# A minibinder at a helical surface of shikimate dehydrogenase

A phenylalanine, with arginines for neighbours, is the landmark of this site on shikimate dehydrogenase (NADP(+)) from Bacillota. Facing it is a helical minibinder of 63 residues, whose mutants are each compared with the running best. All structures and binding effects here are computed rather than measured, and may be mistaken.

Target: MNNFCLIGYPLGHSMSPIIHKELFKIKNIDASYNLNEIAPENLKIEYKKLKKLDGFNVTIPHKTGIIPMLDGLSQRAQLFGAVNTVKIENGKATGHNTDCFGFLRALEMAEIDLGGKVLLCGSGGVSRMFAFESILAGADLTIAVRDSSMPAANLIKSEIKDKLDKQAKVVKLGDVEGEFDLLINGTPVGMFPKVDASVLPKEKVQKCKAVFDAVYNPQETLILKYAKEAGIKYSNGLSMLVWQAAVAQEIWFDTEFTMDDIKKVLKITQEEMEKI

Starting binder: MKLTQKEIKELKEILAEANKKGMPLADYVLKNPEKASIRLRRFLDYSLPDKLKEYIEKVLDEN

Folding the sequences together gives this model.
Amino acid sequence: MNNFCLIGYPLGHSMSPIIHKELFKIKNIDASYNLNEIAPENLKIEYKKLKKLDGFNVTIPHKTGIIPMLDGLSQRAQLFGAVNTVKIENGKATGHNTDCFGFLRALEMAEIDLGGKVLLCGSGGVSRMFAFESILAGADLTIAVRDSSMPAANLIKSEIKDKLDKQAKVVKLGDVEGEFDLLINGTPVGMFPKVDASVLPKEKVQKCKAVFDAVYNPQETLILKYAKEAGIKYSNGLSMLVWQAAVAQEIWFDTEFTMDDIKKVLKITQEEMEKI
Amino acid sequence: MKLTQKEIKELKEILAEANKKGMPLADYVLKNPEKASIRLRRFLDYSLPDKLKEYIEKVLDEN
């Protein structure tokens, strides 16, 4: 029997146990996946127990703090300076970041291309990953933020230059003009309970060829309603959540999930979210 | 995870370019992201460098 958990603080409700349980069923894997709430001051002490597992996922606030305890990092985990997935094999703990592949696979599932003219709204941790992956896909990237977030957005721009020798543009949200191949909402704008909000006005959203919203509650945010009304390709962040879990299991078990596998798990996840 | 023949061809071409530049494969792909498909980039990132090196050597011997 394989034993896994999610660590974070606080954890509250998480869809991760449900998602991983369904993925285990698809591969006929005998495994457990539990929530393990660990305060930051206890991480070092609790790590001795974590190393006895087959692996674990990591969320806020431990994605960076876990790194010094690990025996190695994948290139993406090293690039982002953040780990969401730990594999334990022969007493060695290795850190990975599957959020990026969750994003890329979610776009692939929605038939949304990333390598064109990309508008990214936001400058938080998930937006930073979207920015890096857009640049790595060859995108012409513009990052758009509120005035108060300009320093964070310029830090991302600086990091892209320093680490990748690439350029990104940074603008204020009010200054966004023109057409884009992909609009990414990397902000919490439109998330329950403040559902009557969109990071950009309807007319600017509808100039884009595709929309990805990192928000998944509600499953159809106002910005996605704008895309739907215009017949624009779109996806919410629930497919990214499912795919990042699937990629974690691909790493843990040296396996591969199909698009059809993930469509089944996504449907179950959507139904479970409606019960909350 | 098994690479397709197209992906093996991609890998051979990228590896030849990286070797010509005297650069480790993973670093070359990071600096030249357009050279690899998303699936190939996932595959290259899943393994630690030592395991990836062993796999590449095996693939080159067989193909």
């Amino acid at each position: 029997m394989n034993n896994f958990c999610l660590i974070g603080y606080p954890l509250g409700h998480s869809m991760s146990p449900i998602i991983h349980k369904e993925l285990f069923k698809i591969k006929n894997i005998d495994a457990s996946y539990n929530l393990n709430e660990i305060a930051p001051e206890n991480l070092k002490i609790e790590y001795k127990k974590l190393k006895k597992l087959d692996g674990f996922n990591v969320t806020i606030p431990h994605k960076t703090g876990i790194i010094p305890m690990l025996d190695g990092l994948s290139q993406r985990a090293q690039l982002f300076g953040a780990v969401n997935t730990v594999k334990i094999e022969n007493g060695k703990a290795t850190g990975h970041n599957t959020d990026c592949f969750g994003f890329l696979r979610a776009l692939e599932m929605a038939e949304i291309d990333l390598g064109g003219k990309v508008l990214l709204c936001g400058s938080g941790g998930v937006s930073r990953m979207f920015a890096f992956e857009s640049i790595l896909a060859g995108a012409d990237l513009t990052i758009a933020v509120r005035d108060s977030s300009m320093p964070a957005a310029n830090l991302i721009k600086s990091e892209i230059k320093d680490k990748l020798d690439k350029q990104a543009k940074v603008v204020k949200l009010g200054d966004v003009e023109g057409e884009f191949d992909l609009l990414i909402n990397g902000t919490p704008v439109g998330m329950f309970p403040k559902v009557d909000a969109s990071v950009l006005p309807k007319e600017k959203v509808q100039k884009c060829k595709a929309v990805f919203d990192a928000v998944y509650n509600p499953q159809e945010t106002l910005i996605l309603k704008y895309a739907k009304e215009a017949g624009i390709k779109y996806s919410n962040g629930l497919s990214m959540l499912v795919w990042q879990a699937a990629v974690a299991q691909e790493i843990w078990f040296d396996t591969e999930f199909t698009m059809d596998d993930i469509k089944k798990v996504l449907k179950i996840t959507q139904e479970e979210m409606e019960k909350i | 995870m098994k690479l397709t023949q197209k992906e093996i061809k991609e890998l051979k071409e990228i590896l030849a370019e990286a070797n010509k530049k005297g650069m480790p494969l993973a670093d070359y792909v990071l600096k030249n992201p357009e050279k690899a498909s998303i699936r190939l980039r996932r595959f290259l990132d899943y393994s630690l460098p030592d395991k990836l090196k062993e796999y590449i050597e095996k693939v080159l011997d067989e193909n």

The binder's third helix supplies most of the interface. Its R42 and D45 both lie against that phenylalanine, target F101, while its I38 meets target L104 and its Y46 rests on target V247, E250 and I251. Binder L30, on helix 2, reaches target Q75 and L136, and loop residues add contacts at either end of helix 3.

## Helix 3 and the following loop

The binder substitution D45E gives a poorer predicted binder. The aspartate hydrogen-bonds to target S74 and the backbone of Q75 and R76, whereas the glutamate mutant cannot be placed reliably. Since the charge is unchanged, the extra methylene probably pushes the carboxylate out of register.

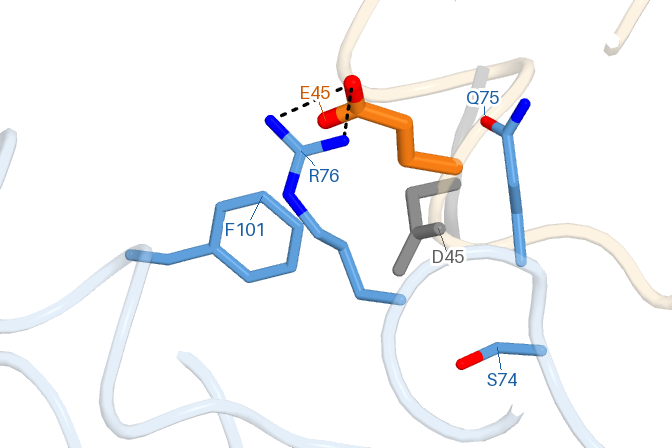
D45E beside target S74, Q75, R76 and F101, with the old side chain gray, the new one orange and target residues blue. Each close-up shows one of several predicted models, with close polar atoms joined by dashes; only those that persist from model to model count as bonds in the text.

With F43R, also on helix 3, predicted affinity increases greatly, and this mutant becomes the running best. Neither side chain holds a steady target contact in this comparison, although binder L48 gains packing against target G72, and binder P49 against target S74. Removing an exposed aromatic group near an acidic surface may help, but the contacts do not explain so large a gain.

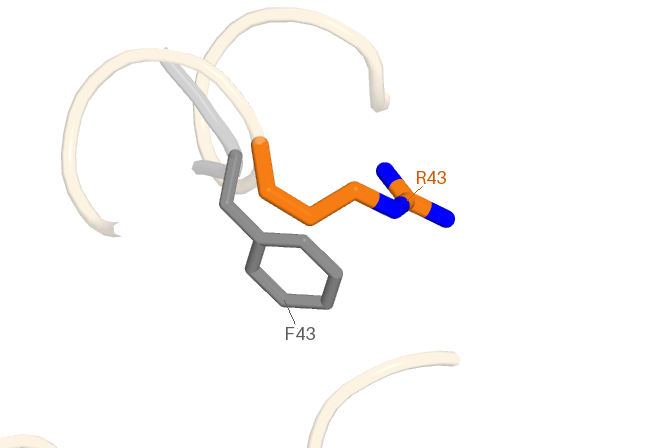
F43R, with no target residue close enough to be drawn.

R42K ranks lower than the running best. The lysine still leans on target F101 and pairs with target E250, but loses the arginine's salt bridge to target E256. A broad guanidinium group can presumably span both carboxylates where an amine cannot.

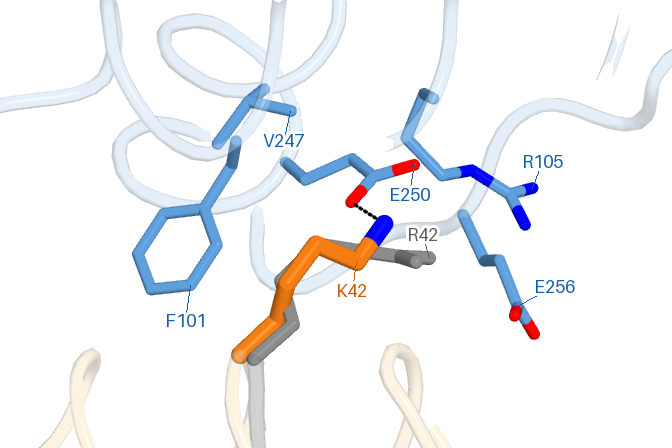
R42K among target F101, R105, V247, E250 and E256.

L48N is predicted to be strongly deleterious. In the loop after helix 3, the leucine covers target G72, L73 and T94; with asparagine, the model finds no dependable binding mode. The two are similar in size, so this patch seems to need a nonpolar partner.

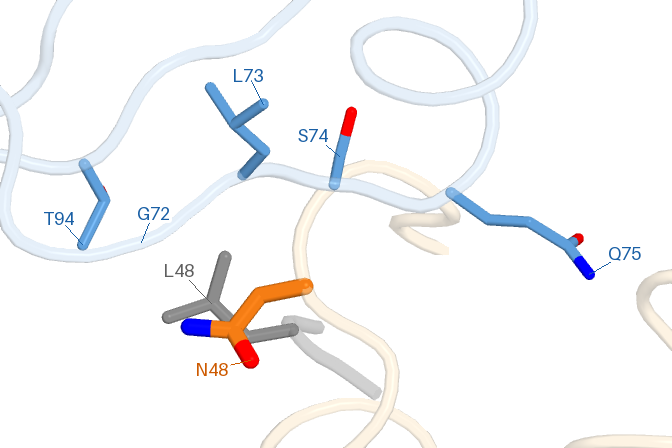
L48N laid onto the earlier design's pose, near target G72, L73 and T94.

## The helices and their connecting loops

Together, Q5K, I38K and D61K decrease predicted affinity. Binder positions 5 and 61, on helices 1 and 4, have no lasting target contact before or after. Position 38 trades a glancing contact with target L104 for one with E108, and binder R42 loses its bridge to target E250. That loss could matter, but the three substitutions cannot be separated here.

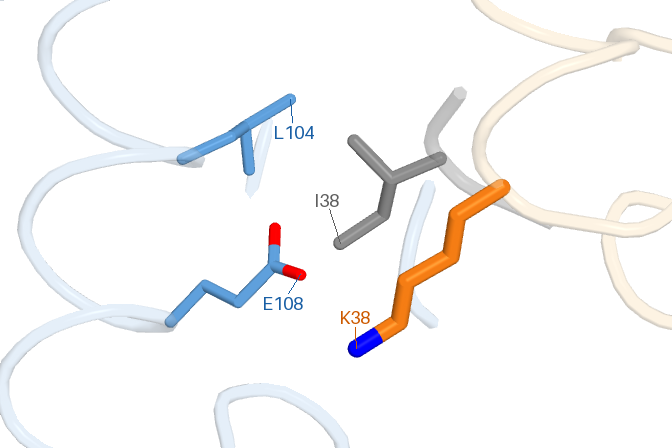
I38K beside target L104 and E108.

The mutant carrying P33Y, R39Y and L48Y is far less likely to bind, by the model. The original residues respectively touch target L136, form a salt bridge with target E256 and cover the patch around target T94. With the tyrosines, no convincing complex forms. Added bulk or the lost charge could be responsible.

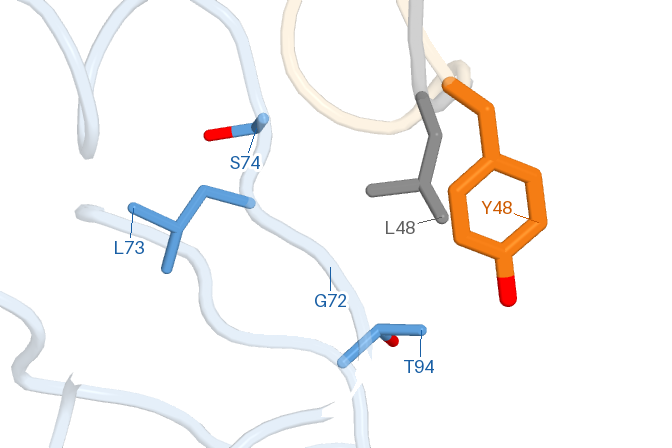
L48Y laid onto the earlier design's pose, near target G72, L73, S74 and T94.

D45N ranks far lower. The aspartate hydrogen-bonds to target S74 and the R76 backbone, and its nearly isosteric amide leaves the binder without a reliable placement. Taken with D45E, this suggests that both charge and length matter.

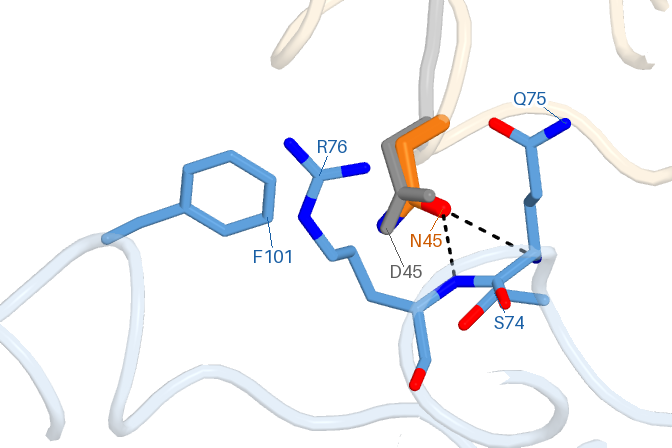
D45N beside target S74, Q75, R76 and F101.

P33F, in the loop before helix 3, is a better predicted binder and is carried forward. The proline's contact with target L136 goes, and the phenylalanine finds no steady replacement here. On helix 2, however, binder D27 takes over from A26 in hydrogen-bonding to target Q75, and binder L30 gains packing against target R76 and L79. The benefit may therefore come from reseating that helix.

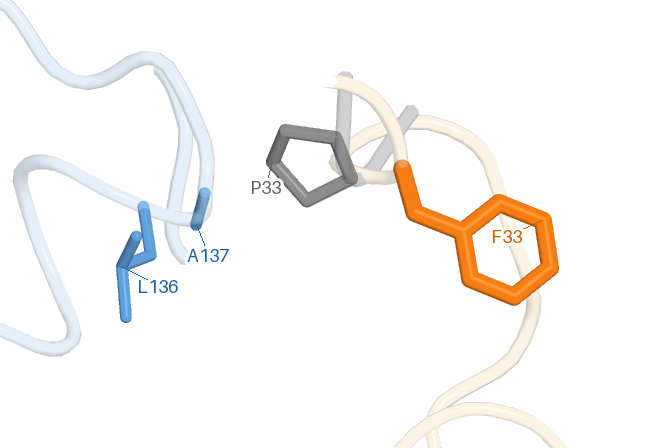
P33F near target L136 and A137.

Predicted affinity decreases sharply when R42D, Y46R and P49I are combined, and the binder's placement becomes uncertain. Binder R42 ordinarily pairs with target E250 and E256, which an aspartate would likely repel. The mutant also gives up the Y46 ring against target V247 and I251, its hydrogen bond to target E250, and the proline against target S74. No single substitution can be blamed.

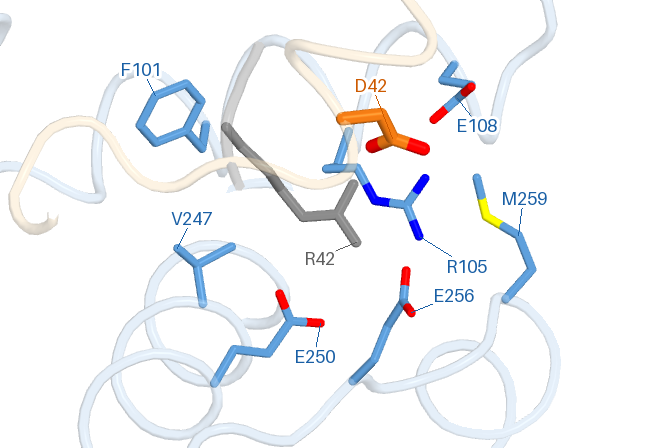
R42D laid onto the earlier design's pose, with target residues including F101, R105, E250 and E256.

## Helix 4 and the face of helix 3

D61K alone is predicted to be deleterious. Neither residue at this helix 4 position engages the target, so the contacts offer no explanation.

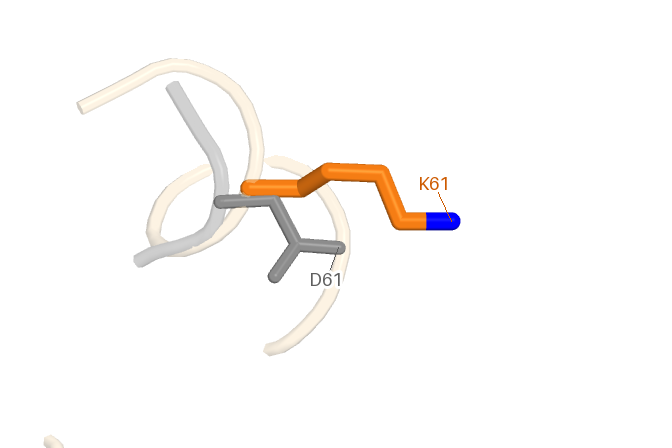
D61K, with no target residue near enough to be drawn.

On its own, I38K makes a much poorer predicted binder. In the running best, the isoleucine nestles against target L104, R105 and E108, whereas lysine only grazes E108. Binder R42, one turn along, loses its packing on target F101 and its bridges to target E250 and E256. A hydrophobic residue at 38 appears to help hold that arginine in place.

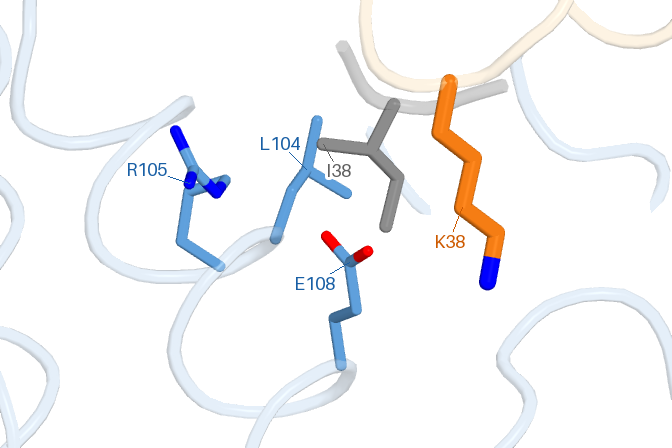
I38K beside target L104, R105 and E108.

The combination of R39D, R42K and L48P ranks lower. Binder position 39 switches its salt bridge from target E256 to target R105, and the lysine at 42 keeps target E250 but lets go of E256. Proline at 48 abandons the leucine's patch. Binder R43, which pairs with target E250 in the running best, shifts to E256, but the new pairings apparently do not repay the losses.

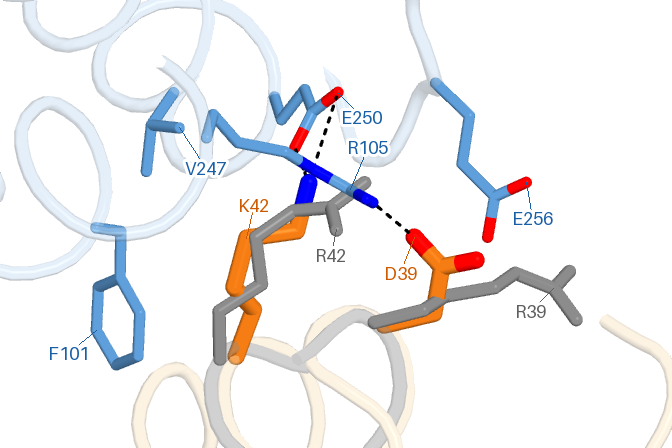
R42K and R39D among target F101, R105, V247, E250 and E256.

Pairing I38L with D61K increases predicted affinity, and both enter the running best. Leucine meets the same target residues as isoleucine, L104, R105 and E108, while binder K61 stays off the interface. Because D61K alone ranks lower on the same background, the leucine is the likely source of the gain, perhaps through a better fit or its greater helix propensity.

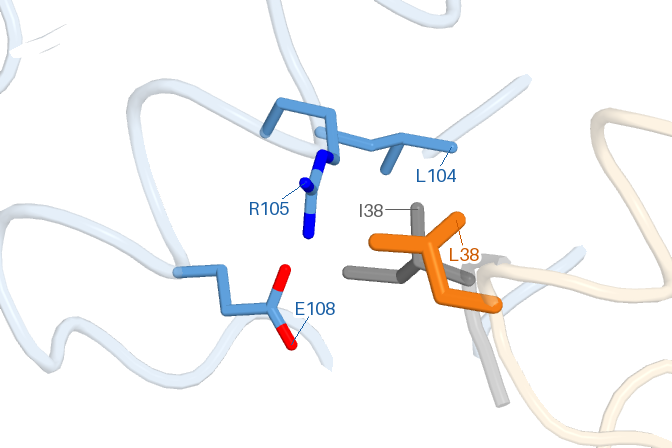
I38L against target L104, R105 and E108.

F33P with L38K is less likely to bind, by the model. Binder F33, which by now rests on target L136 and A137, gives way to a proline that just brushes L136. Lysine at 38 again keeps only a marginal contact with target E108. This echoes I38K, although either substitution could contribute.

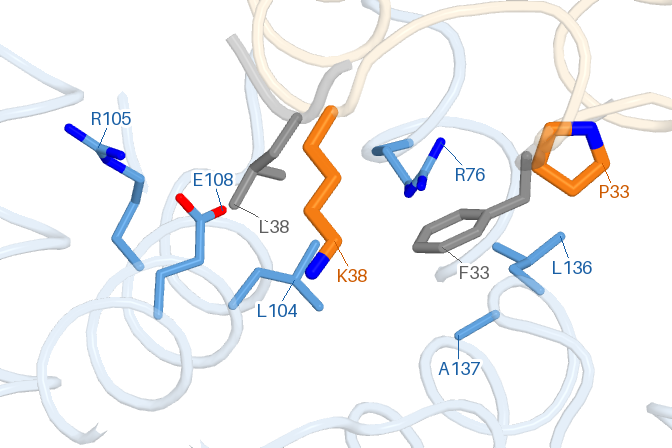
L38K and F33P with target R76, L104, R105, E108, L136 and A137.

## Around target S74, Q75 and R76

D45E plus Y46I is predicted to be highly deleterious, and yields no trustworthy complex. Binder D45 normally bonds to target S74 and the R76 backbone, and binder Y46 to target E250. Isoleucine has neither the tyrosine's hydroxyl nor its reach, which plausibly compounds the trouble with the longer acid.

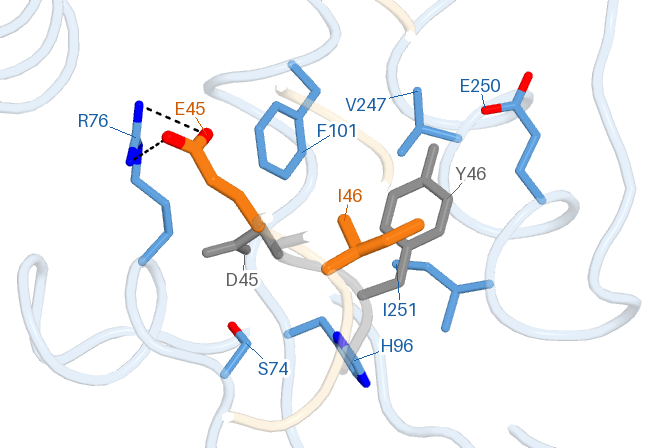
D45E and Y46I with target S74, R76, H96, F101, V247, E250 and I251.

The mutant with D27V, F33P and S47V ranks higher and becomes the running best. Binder position 27 exchanges its hydrogen bond to target Q75 for a faint touch, position 33 retains only slight contact with target L136, and loop position 47 loses its light contact with target S74. Binder D45 also loses its hydrogen bond to S74. These losses do not explain the improvement, and the credit belongs to the set.

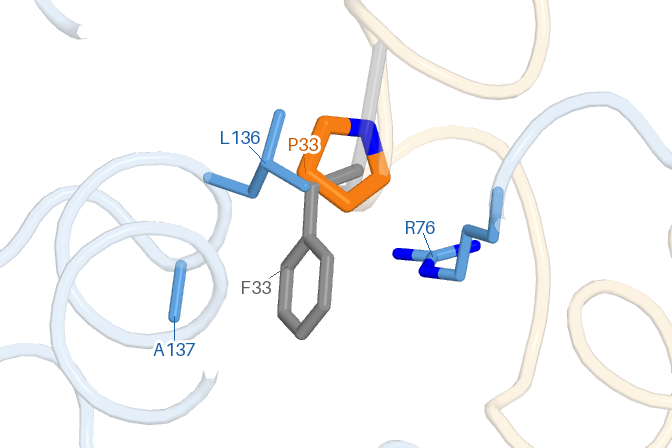
F33P near target R76, L136 and A137.

V27D, R42K and D45F together produce a far poorer predicted binder, with no well-defined placement. Binder V27 only skims target Q75, so the likelier causes are replacing the arginine that spans target E250 and E256 and putting a phenyl ring where a carboxylate meets the target R76 backbone. That inference rests on the earlier single mutants at 42 and 45.

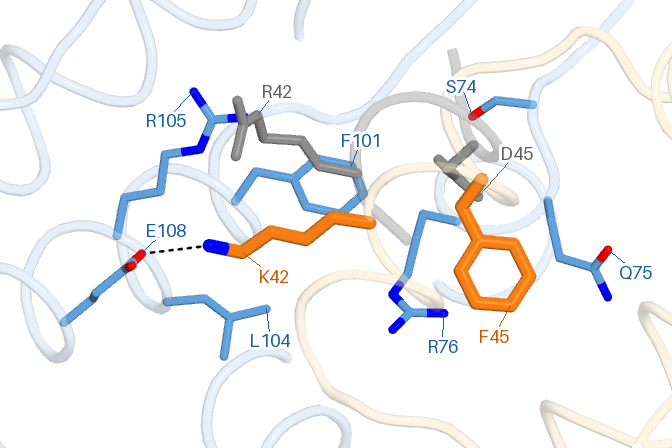
R42K and D45F with target residues including S74, R76, F101 and R105.

## The whole interface

The best design overall is the one reached with D27V, F33P and S47V. It differs from the start by D27V, I38L, F43R, S47V and D61K, ranks far above it, and has a confidently predicted interface.

Final binder: MKLTQKEIKELKEILAEANKKGMPLAVYVLKNPEKASLRLRRRLDYVLPDKLKEYIEKVLKEN

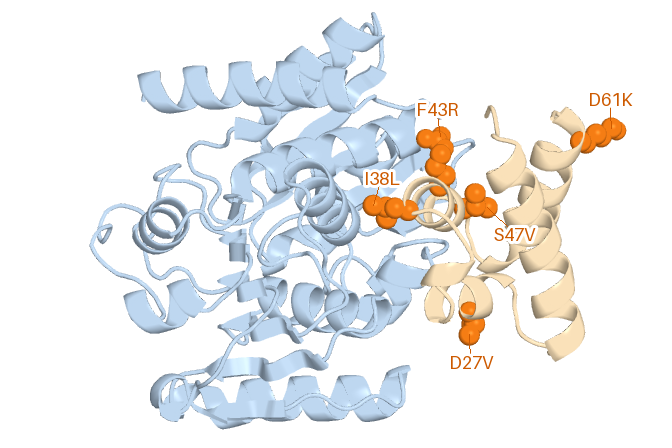
The final complex, with the target pale blue, the binder pale orange and side chains that differ from the start as orange spheres.

The predictions favor a binder anchored by helix 3, with aspartate at 45 against the target R76 backbone and arginine at 42 spanning target E250 and E256, both resting on target F101. They prefer an aliphatic residue at 38, ideally leucine, against target L104, and leucine at 48 over target G72, L73 and T94. Arginine is strongly favored over phenylalanine at 43, and in the final complex it pairs with target E250 and D254.

Binder Y46 and R39 add aromatic packing and a further salt bridge, though they are changed only alongside other residues, and the packing of binder L30 is never tested. The preference at binder position 33 is unsettled, since higher-ranking mutants carry either proline or phenylalanine. The models argue against lengthening or neutralizing the binder's acid at 45, putting lysine at 38 or 42, and making 48 polar.